The starting design is an antibody Fv modelled against a DUF2917 domain-containing protein from Caenimonas sedimenti.

Target: MLRPMESINVKPNVTRWFAVNLAEGATEELPPAEGRMVVHCRTGALWITHDGDPRDVILDENESYLVDRRDRMMVHALRGSGLEIEVGAG

Starting design: VH: QVQLKESGPDLVQPSQTLSLTCTVSGFYLTSRAVHWVRQPPGKGLEWVGTLSIDGKTYYNSALKSRLSISRDTSKNQVFLKLSSLETEDTAMYYCTRSSSNDYFFTSLLYWGQGTSVTVSS VL: DIQMTQTTSSLSASLGDRVTFSCRASQDIDNKLNWYQQKPDGTVKLLIFYASSLQSGVPSRFSGSGSGTDYSLTIANLEQEDFATYFCQQYSGNTLTFGSGTKLEIK

Folding the sequences together gives this model.
């Protein structure tokens, strides 16, 4: 489970960045953000899904996903992966 | 590694049809959208059209009546045909690929080297 | 169709300067706006996507801002490799439209 990095009462004017490393085969839930949320695949490869969404978002190294739903999001590492999560007002 | 390479004639005559091929590697055409973008000499970038992952096409309205984009997924090729050529169609033609398989998020991350096309009698 | 306007065709600046490029859409594009750098050799590189997100590998001296119809790209602390042409591009409404570009020249 990802560390709850945000929980500061002062926002959403501030962009925050969270670095996450996932071993191959690991799956983590990313909680939805009220503002913009971008998942950046820095190394490795990611498979991202949302509850109720038949789409599978696949990211290779240096690719990014602008999160477009508030449904529960799962991130699966297809290879050992480093990702950064950008959360902010825009 | 993702690669895109444009090929086709470098000199064509007005009223003829331009046929360009974009050969891709490092991804499947069913997993990422591919776009054609052109640049006339000394001018800016102009979107020509898009082939989405489900095979739908989207065209620049100014070119739509003369334009056809298609693919052969088994050969990893995307095709551009532009008919009734005019000298104003002289440009560098690029094929580019989207950054993810979500076609609603269209940022052009990977670019081919481009192929130069001159339309002249 | 959505028109993208970059009114300034060229800017002059010195190494170390901060410069800002402007881009205006003919209608609200809901931050669906990207910025590209084109070097003199024709090479095109994505810098900023969705108005303000930095593409992997792009130096942090680049930043994007704006909303609605008005968007900006800022380069802080200009370096030699930054002298190039900059294009904005929208992707709202299943179309892609580029601005005409702004060339950054050394003063």
């Amino acid at each position: 489970m990802l560390r709850p990095m945000e929980s500061i009462n002062v926002k959403p004017n501030v962009t925050r960045w969270f670095a996450v490393n996932l071993a191959e085969g690991a799956t983590e839930e990313l909680p939805p953000a009220e503002g913009r949320m971008v998942v950046h695949c820095r190394t490795g490869a990611l498979w991202i899904t949302h509850d109720g969404d038949p789409r599978d978002v696949i990211l290779d190294e240096n690719e990014s996903y602008l999160v477009d739903r508030r449904d529960r999001m799962m991130v699966h590492a297809l290879r050992g992966s480093g990702l950064e999560i950008e959360v902010g007002a825009g | 590694q993702v690669q895109l390479k444009e090929s086709g004639p470098d000199l064509v005559q007005p009223s003829q049809t331009l046929s360009l091929t974009c050969t891709v590697s490092g991804f499947y055409l069913t997993s990422r959208a591919v776009h054609w973008v052109r640049q006339p000499p000394g001018k800016g970038l102009e979107w020509v059209g898009t082939l989405s992952i489900d095979g739908k096409t989207y065209y620049n309205s100014a070119l739509k009546s003369r334009l056809s984009i298609s693919r052969d997924t088994s050969k990893n090729q995307v095709f551009l045909k532009l008919s009734s050529l005019e000298t104003e169609d002289t440009a560098m033609y690029y094929c580019t690929r989207s950054s993810s398989n979500d076609y609603f998020f269209t940022s052009l991350l990977y670019w081919g080297q481009g192929t130069s096309v001159t339309v002249s009698s | 169709d959505i028109q993208m306007t970059q009114t300034t065709s060229s800017l002059s600046a010195s190494l170390g300067d901060r410069v800002t490029f402007s881009c205006r859409a003919s209608q609200d594009i809901d931050n669906k706006l990207n910025w590209y750098q084109q070097k003199p050799d024709g090479t095109v590189k994505l810098l900023i996507f969705y108005a303000s997100s930095l593409q992997s590998g792009v130096p942090s001296r680049f930043s994007g801002s704006g909303s609605g119809t008005d968007y900006s790209l800022t380069i802080a602390n200009l370096e030699q490799e930054d002298f190039a042409t900059y294009f904005c591009q929208q992707y709202s409404g299943n179309t892609l439209t580029f601005g005409s570009g702004t060339k950054l020249e050394i003063k």

Numbering runs sequentially along each chain. All structures here are computed, and every statement about binding comes from a prediction rather than a measurement.

The Fv sits across several target strands and adjoining loops. Heavy-chain R32 (CDR-H1) forms salt bridges with target D60 and E63. In CDR-H3, R97 also pairs with E63, N101 hydrogen-bonds to the target backbone, and D102 pairs with target R55. Light-chain framework residue F49 rests on target V38, H40 and S64, while the neighbouring CDR-L2 reaches target R36, R42, N62, L66 and E86.

## Variant 1

Light-chain Y50D is a far poorer predicted binder than the starting design. This CDR-L2 tyrosine lies against target R36 and L66 and makes a backbone hydrogen bond to R36; with aspartate, no reliable pose emerges. Although aspartate could pair with arginine, its charge probably suits the greasy L66 surface badly.

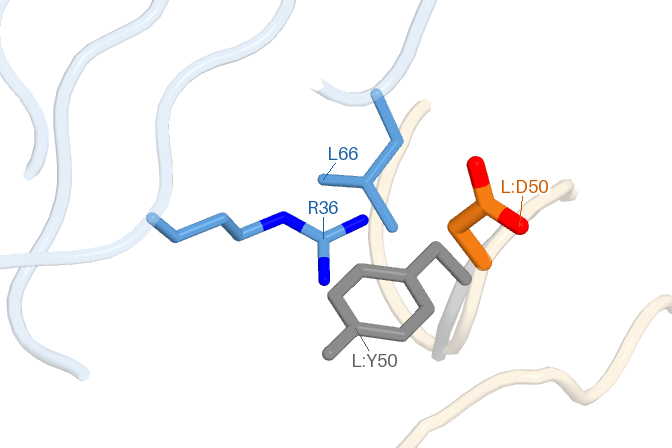
Light-chain Y50D beside target R36 and L66, with the old side chain gray, the new one orange and target residues blue. The close-ups each come from a single predicted structure, whose polar contacts are dashed; the discussion ignores those that don't recur across predictions.

## Variant 2

Heavy-chain L109I + light-chain S53A underperforms badly in silico. L109, in CDR-H3, only grazes target N62 and E63, whereas S53, in CDR-L2, hydrogen-bonds to target R36 and E86. The variant cannot be placed with confidence. Losing the serine hydroxyl is a plausible cause, but either mutation could be responsible.

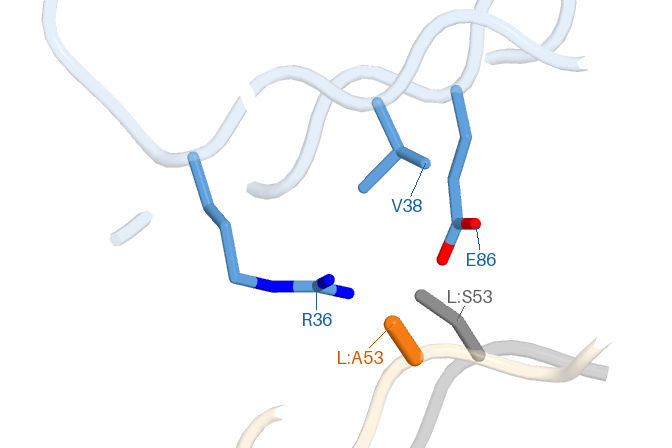
Light-chain S53A with target R36, V38 and E86.

## Variant 3

With heavy-chain S99G, predicted binding is stronger, and the variant becomes the working design. Serine and glycine alike only brush target E63 and S64, so contacts do not explain the gain. Glycine may let CDR-H3 settle more comfortably.

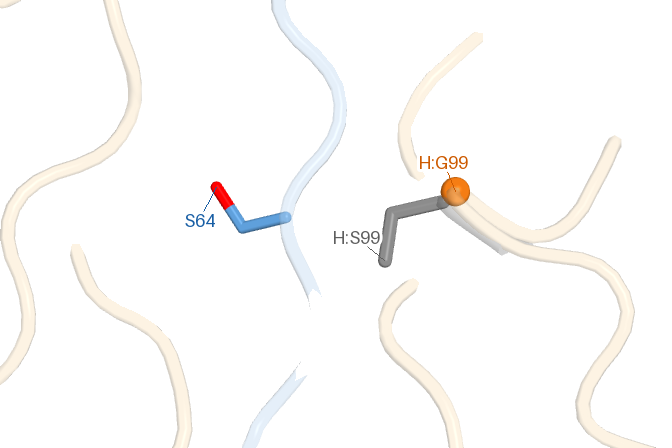
Heavy-chain S99G near target S64.

## Variant 4

Heavy-chain S107I outperforms the working design in silico and is carried forward. Neither residue makes lasting contact with the target. Any benefit is presumably indirect, perhaps through the larger nonpolar side chain supporting CDR-H3.

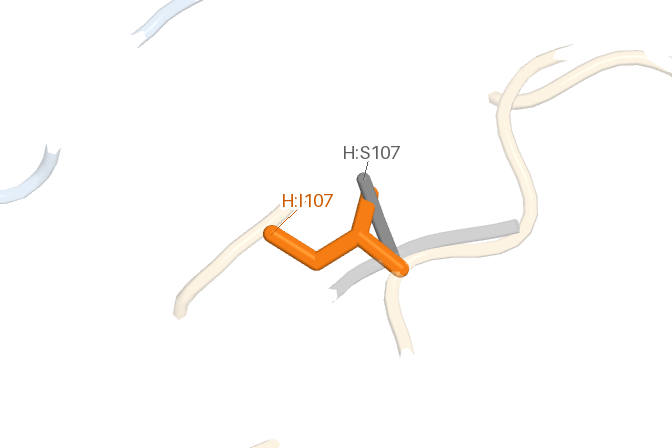
Heavy-chain S107I, with no target residue close enough to draw.

## Variant 5

Heavy-chain S100G weakens predicted binding and is dropped. The serine sits at the fringe of target I58, L59, E63 and S64, and glycine gains a backbone hydrogen bond to E63. That new bond does not account for a loss; a second consecutive glycine may leave CDR-H3 too flexible.

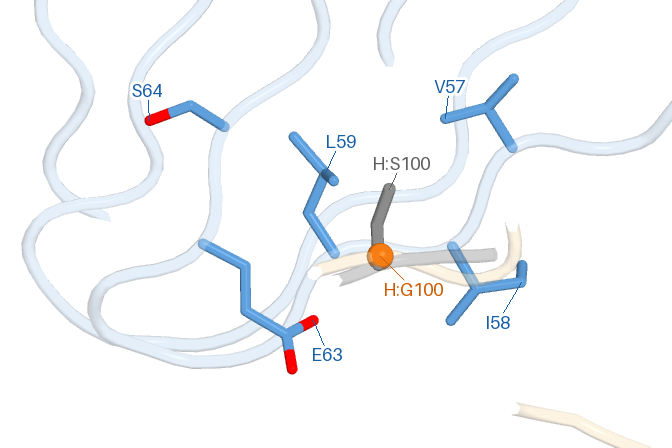
Heavy-chain S100G with target V57, I58, L59, E63 and S64.

## Variant 6

Heavy-chain S100G + L109I is a much poorer predicted binder than the working design. Both original residues touch the target only lightly, near E63, yet the variant has no dependable pose. Since S100G alone costs less, L109I appears to add harm, possibly because branching next to the backbone disturbs the base of CDR-H3.

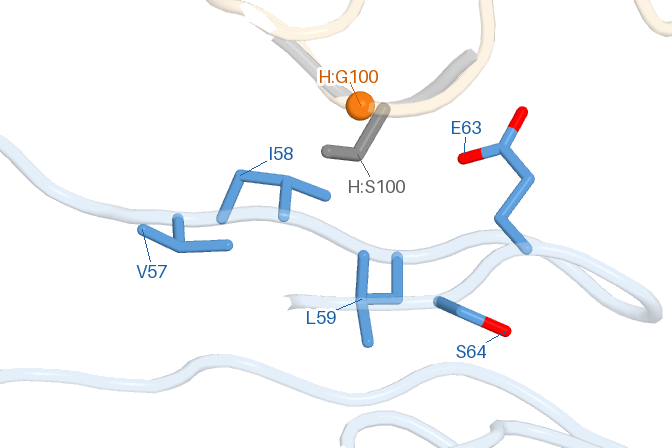
Heavy-chain S100G, from the double mutant, with target V57, I58, L59, E63 and S64.

## Variant 7

Predicted binding is far weaker with light-chain S53L. Leucine trades the serine's hydrogen bonds to target R36 and E86 for packing against R36 and V38. Light-chain F49 also loses target V38 and H40, and Y50 loses its backbone bond to R36. The charged pair seems to favor a small polar partner that leaves room for its neighbours.

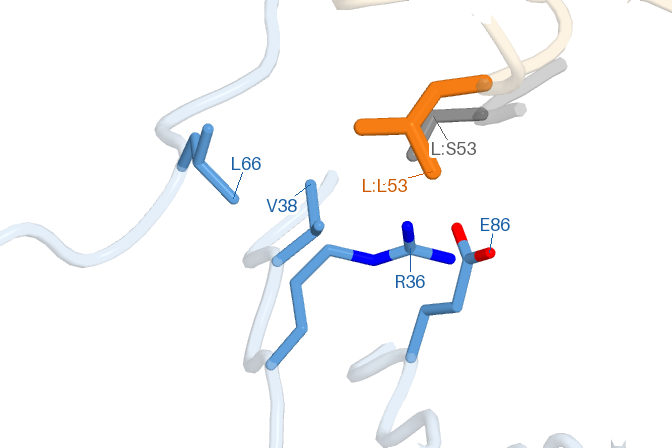
Light-chain S53L among target R36, V38, L66 and E86.

## Variant 8

Light-chain Y50P + S56L performs about the same in silico, so the working design stands. Proline keeps the backbone bond to target R36 and the contact with L66, though it no longer packs against R36. Leucine gives up the serine's hydrogen bond to target R42 and lies against H40 and N62. Light-chain Q55 adds a hydrogen bond to N62, while F49 loses V38 and H40. Gains and losses may cancel, but the tyrosine ring is evidently dispensable in this combination.

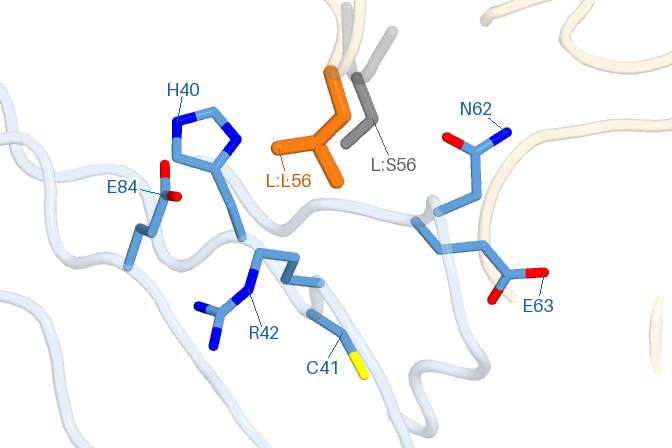
Light-chain S56L with target H40, C41, R42, N62, E63 and E84.

## Variant 9

Heavy-chain R97I underperforms by a wide margin in silico. The CDR-H3 arginine forms a salt bridge with target E63, which isoleucine cannot replace, and the model finds no convincing pose. This charge pair probably helps anchor the heavy chain.

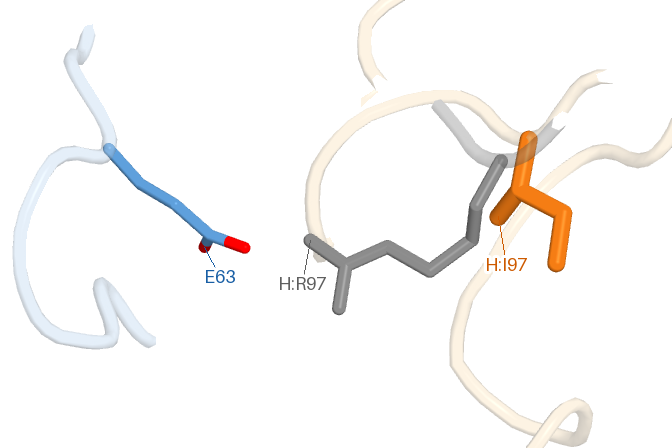
Heavy-chain R97I near target E63.

## Variant 10

Heavy-chain N101S + light-chain F49S makes a far poorer predicted binder. N101 hydrogen-bonds to the backbone of target D56 and I58 and rests on V57, while F49 covers target V38, H40 and S64. With both shortened to serine, the docking becomes uncertain. Lost polar reach, lost aromatic surface or both could be to blame.

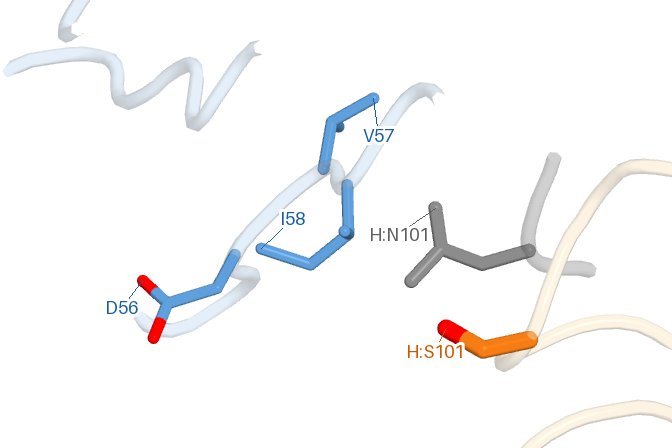
Heavy-chain N101S laid onto the working design's pose, with target D56, V57 and I58.

## Variant 11

Heavy-chain R32P sharply weakens predicted binding. Arginine bridges target D60 and E63 and hydrogen-bonds to the I58 backbone, whereas proline makes no stable contact. The pose shifts, and heavy-chain N101 loses its bonds to the target backbone. Heavy-chain T30 and S100 now meet I58, and S100 bonds to D60, but these contacts apparently cannot replace the charged anchor.

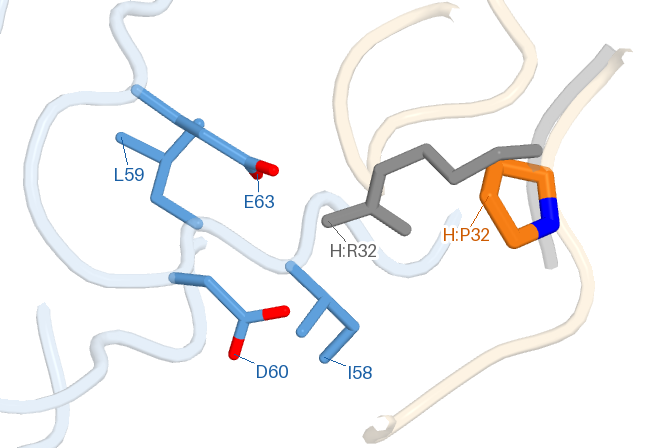
Heavy-chain R32P with target I58, L59, D60 and E63.

## Variant 12

For light-chain S53Q + Q55Y, predicted binding is much weaker. S53 normally bonds to target R36 and E86, and Q55 to the backbone of target N62. The variant yields no trustworthy pose. Both replacements are larger and may crowd CDR-L2 against the target, though their effects cannot be separated.

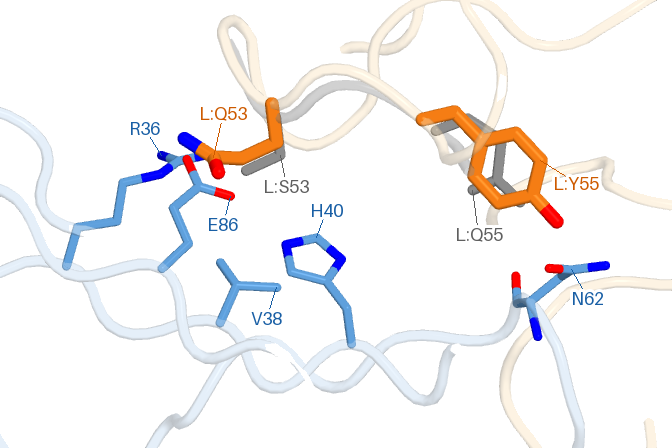
Light-chain S53Q + Q55Y laid onto the working design's pose, with target R36, V38, H40, N62 and E86.

## Variant 13

Heavy-chain Y103D is a better predicted binder and becomes the working design. The CDR-H3 tyrosine leans on target R55, while aspartate has no persistent target contact. Longer-range attraction to R55 or relief from bulk might help, but the contacts themselves offer no explanation.

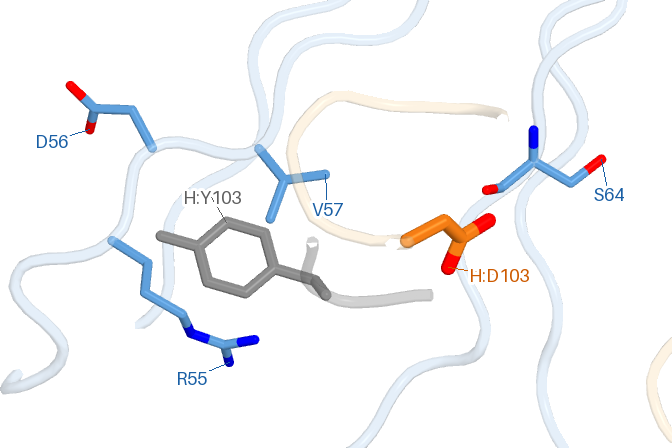
Heavy-chain Y103D with target R55, D56, V57 and S64.

## Variant 14

Heavy-chain S100R + N101Y greatly underperforms the working design in silico. S100 only skims the target, but N101 bonds to the backbone of target D56 and I58 and packs against V57 and I58. No credible pose remains. Two bulky residues may not fit here, and tyrosine lacks the amide that suits exposed backbone.

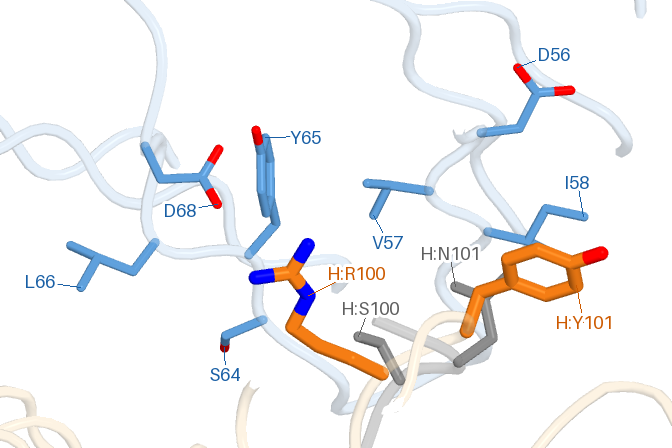
Heavy-chain S100R + N101Y with target D56, V57, I58, S64, Y65, L66 and D68.

## Variant 15

Heavy-chain G99N + light-chain Y91W strengthens predicted binding, and both mutations are kept. Where glycine barely reaches target E63, asparagine packs against it and hydrogen-bonds to the target S64 backbone. In CDR-L3, tryptophan reaches target L66, which the tyrosine does not, and light-chain F49 gains contact with L66 too. Either the polar bond or the extra hydrophobic cover could contribute.

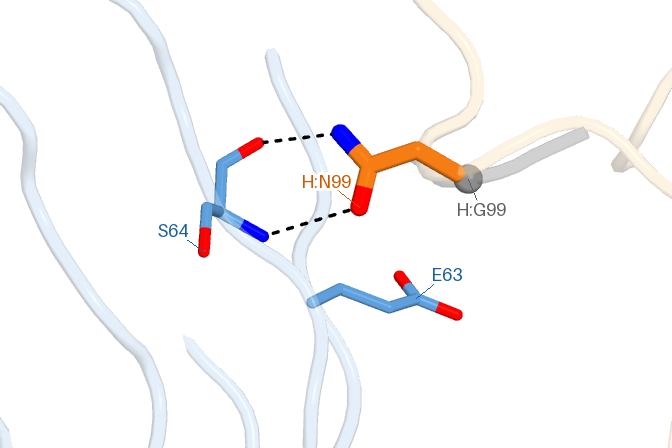
Heavy-chain G99N beside target E63 and S64.

## Variant 16

Heavy-chain R32K is a poorer predicted binder. Lysine retains the salt bridges to target D60 and E63 but loses the hydrogen bond to the I58 backbone. Charge alone seems insufficient, as arginine's broad guanidinium group can serve more partners at once.

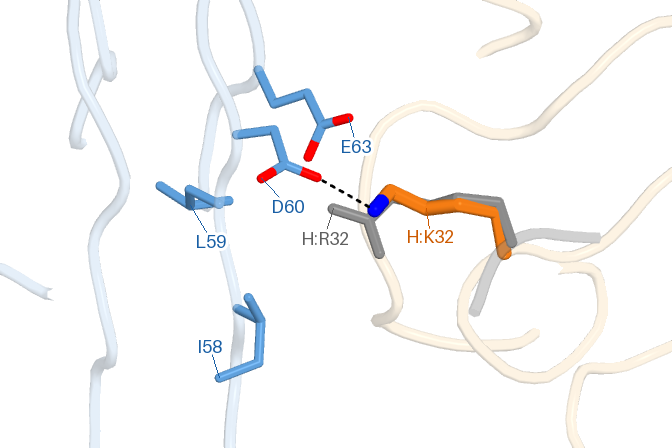
Heavy-chain R32K with target I58, L59, D60 and E63.

## Variant 17

Light-chain W91S leaves predicted binding essentially unchanged, and W91 stays in the working design. Serine loses the contact with target L66, and heavy-chain N99 stops packing against target E63. Neither contact appears essential, which hints that the gain in variant 15 owes more to the N99 backbone bond than to tryptophan.

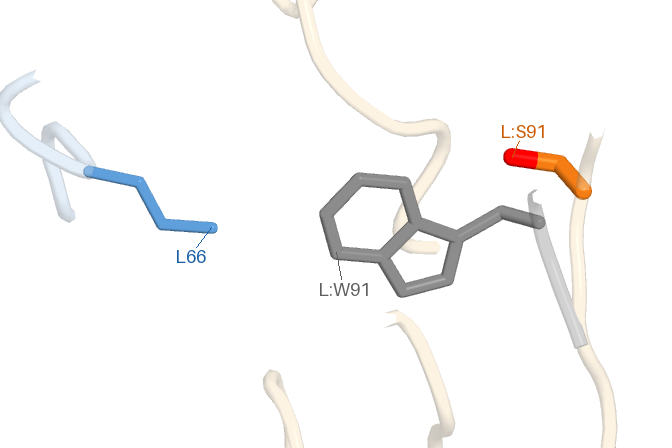
Light-chain W91S near target L66.

## Variant 18

With light-chain Q55I, predicted binding is far weaker. Isoleucine cannot make glutamine's hydrogen bond to the target N62 backbone and loses steady contact altogether. Light-chain S56 also lets go of target R42 and N62, and F49 of L66, while heavy-chain L109 gains packing against E63. Q55 probably holds this end of CDR-L2 in place.

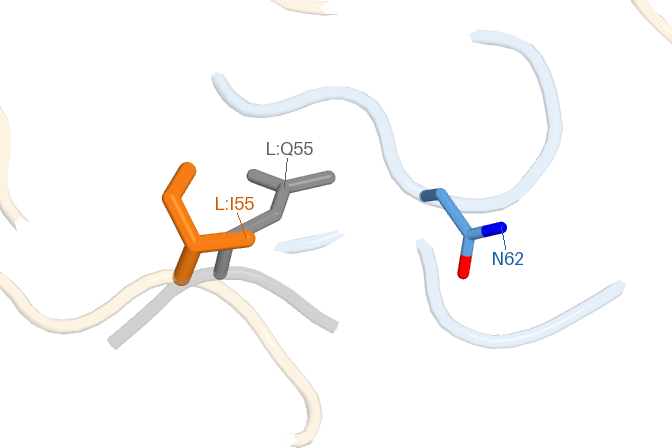
Light-chain Q55I near target N62.

## The resulting design

The best design overall is variant 15, which carries heavy-chain S99N + Y103D + S107I and light-chain Y91W. It is a far better predicted binder than the starting design, with a confidently modelled interface.

Final design: VH: QVQLKESGPDLVQPSQTLSLTCTVSGFYLTSRAVHWVRQPPGKGLEWVGTLSIDGKTYYNSALKSRLSISRDTSKNQVFLKLSSLETEDTAMYYCTRSNSNDDFFTILLYWGQGTSVTVSS VL: DIQMTQTTSSLSASLGDRVTFSCRASQDIDNKLNWYQQKPDGTVKLLIFYASSLQSGVPSRFSGSGSGTDYSLTIANLEQEDFATYFCQQWSGNTLTFGSGTKLEIK

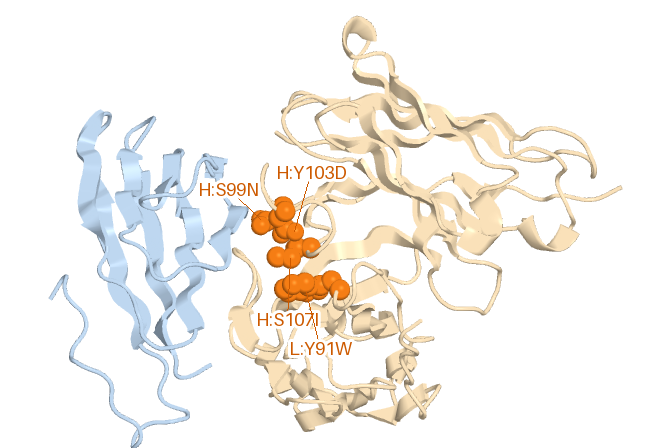
The whole final complex, with the target pale blue, the binder pale orange and side chains that differ from the start as orange spheres.

## What this target wants

At the acidic patch of target D60 and E63, the predictions favor arginine at heavy-chain positions 32 and 97; even lysine falls short at 32. The exposed backbone of target D56, I58, N62 and S64 suits amide side chains: heavy-chain N99 and N101 and light-chain Q55. Of these, only Q55 is tested alone. Heavy-chain D102 supplies a salt bridge to target R55, though it lies near like-charged D68 and is never varied.

Beside target R36 and E86, the predictions favor a small hydrogen-bonding serine at light-chain 53. Target V38, H40 and L66 take nonpolar cover from light-chain F49 and Y50, with some latitude at positions 50 and 56 when changed together, and at 91. Heavy-chain D103 and I107 are favored despite lacking steady target contacts.

The predictions argue against aspartate at light-chain 50, bulky or hydrophobic replacements at light-chain 53 and 55, and removing either heavy-chain arginine. They also disfavor glycine at heavy-chain 100, large residues at 100 and 101 together, and probably isoleucine at 109.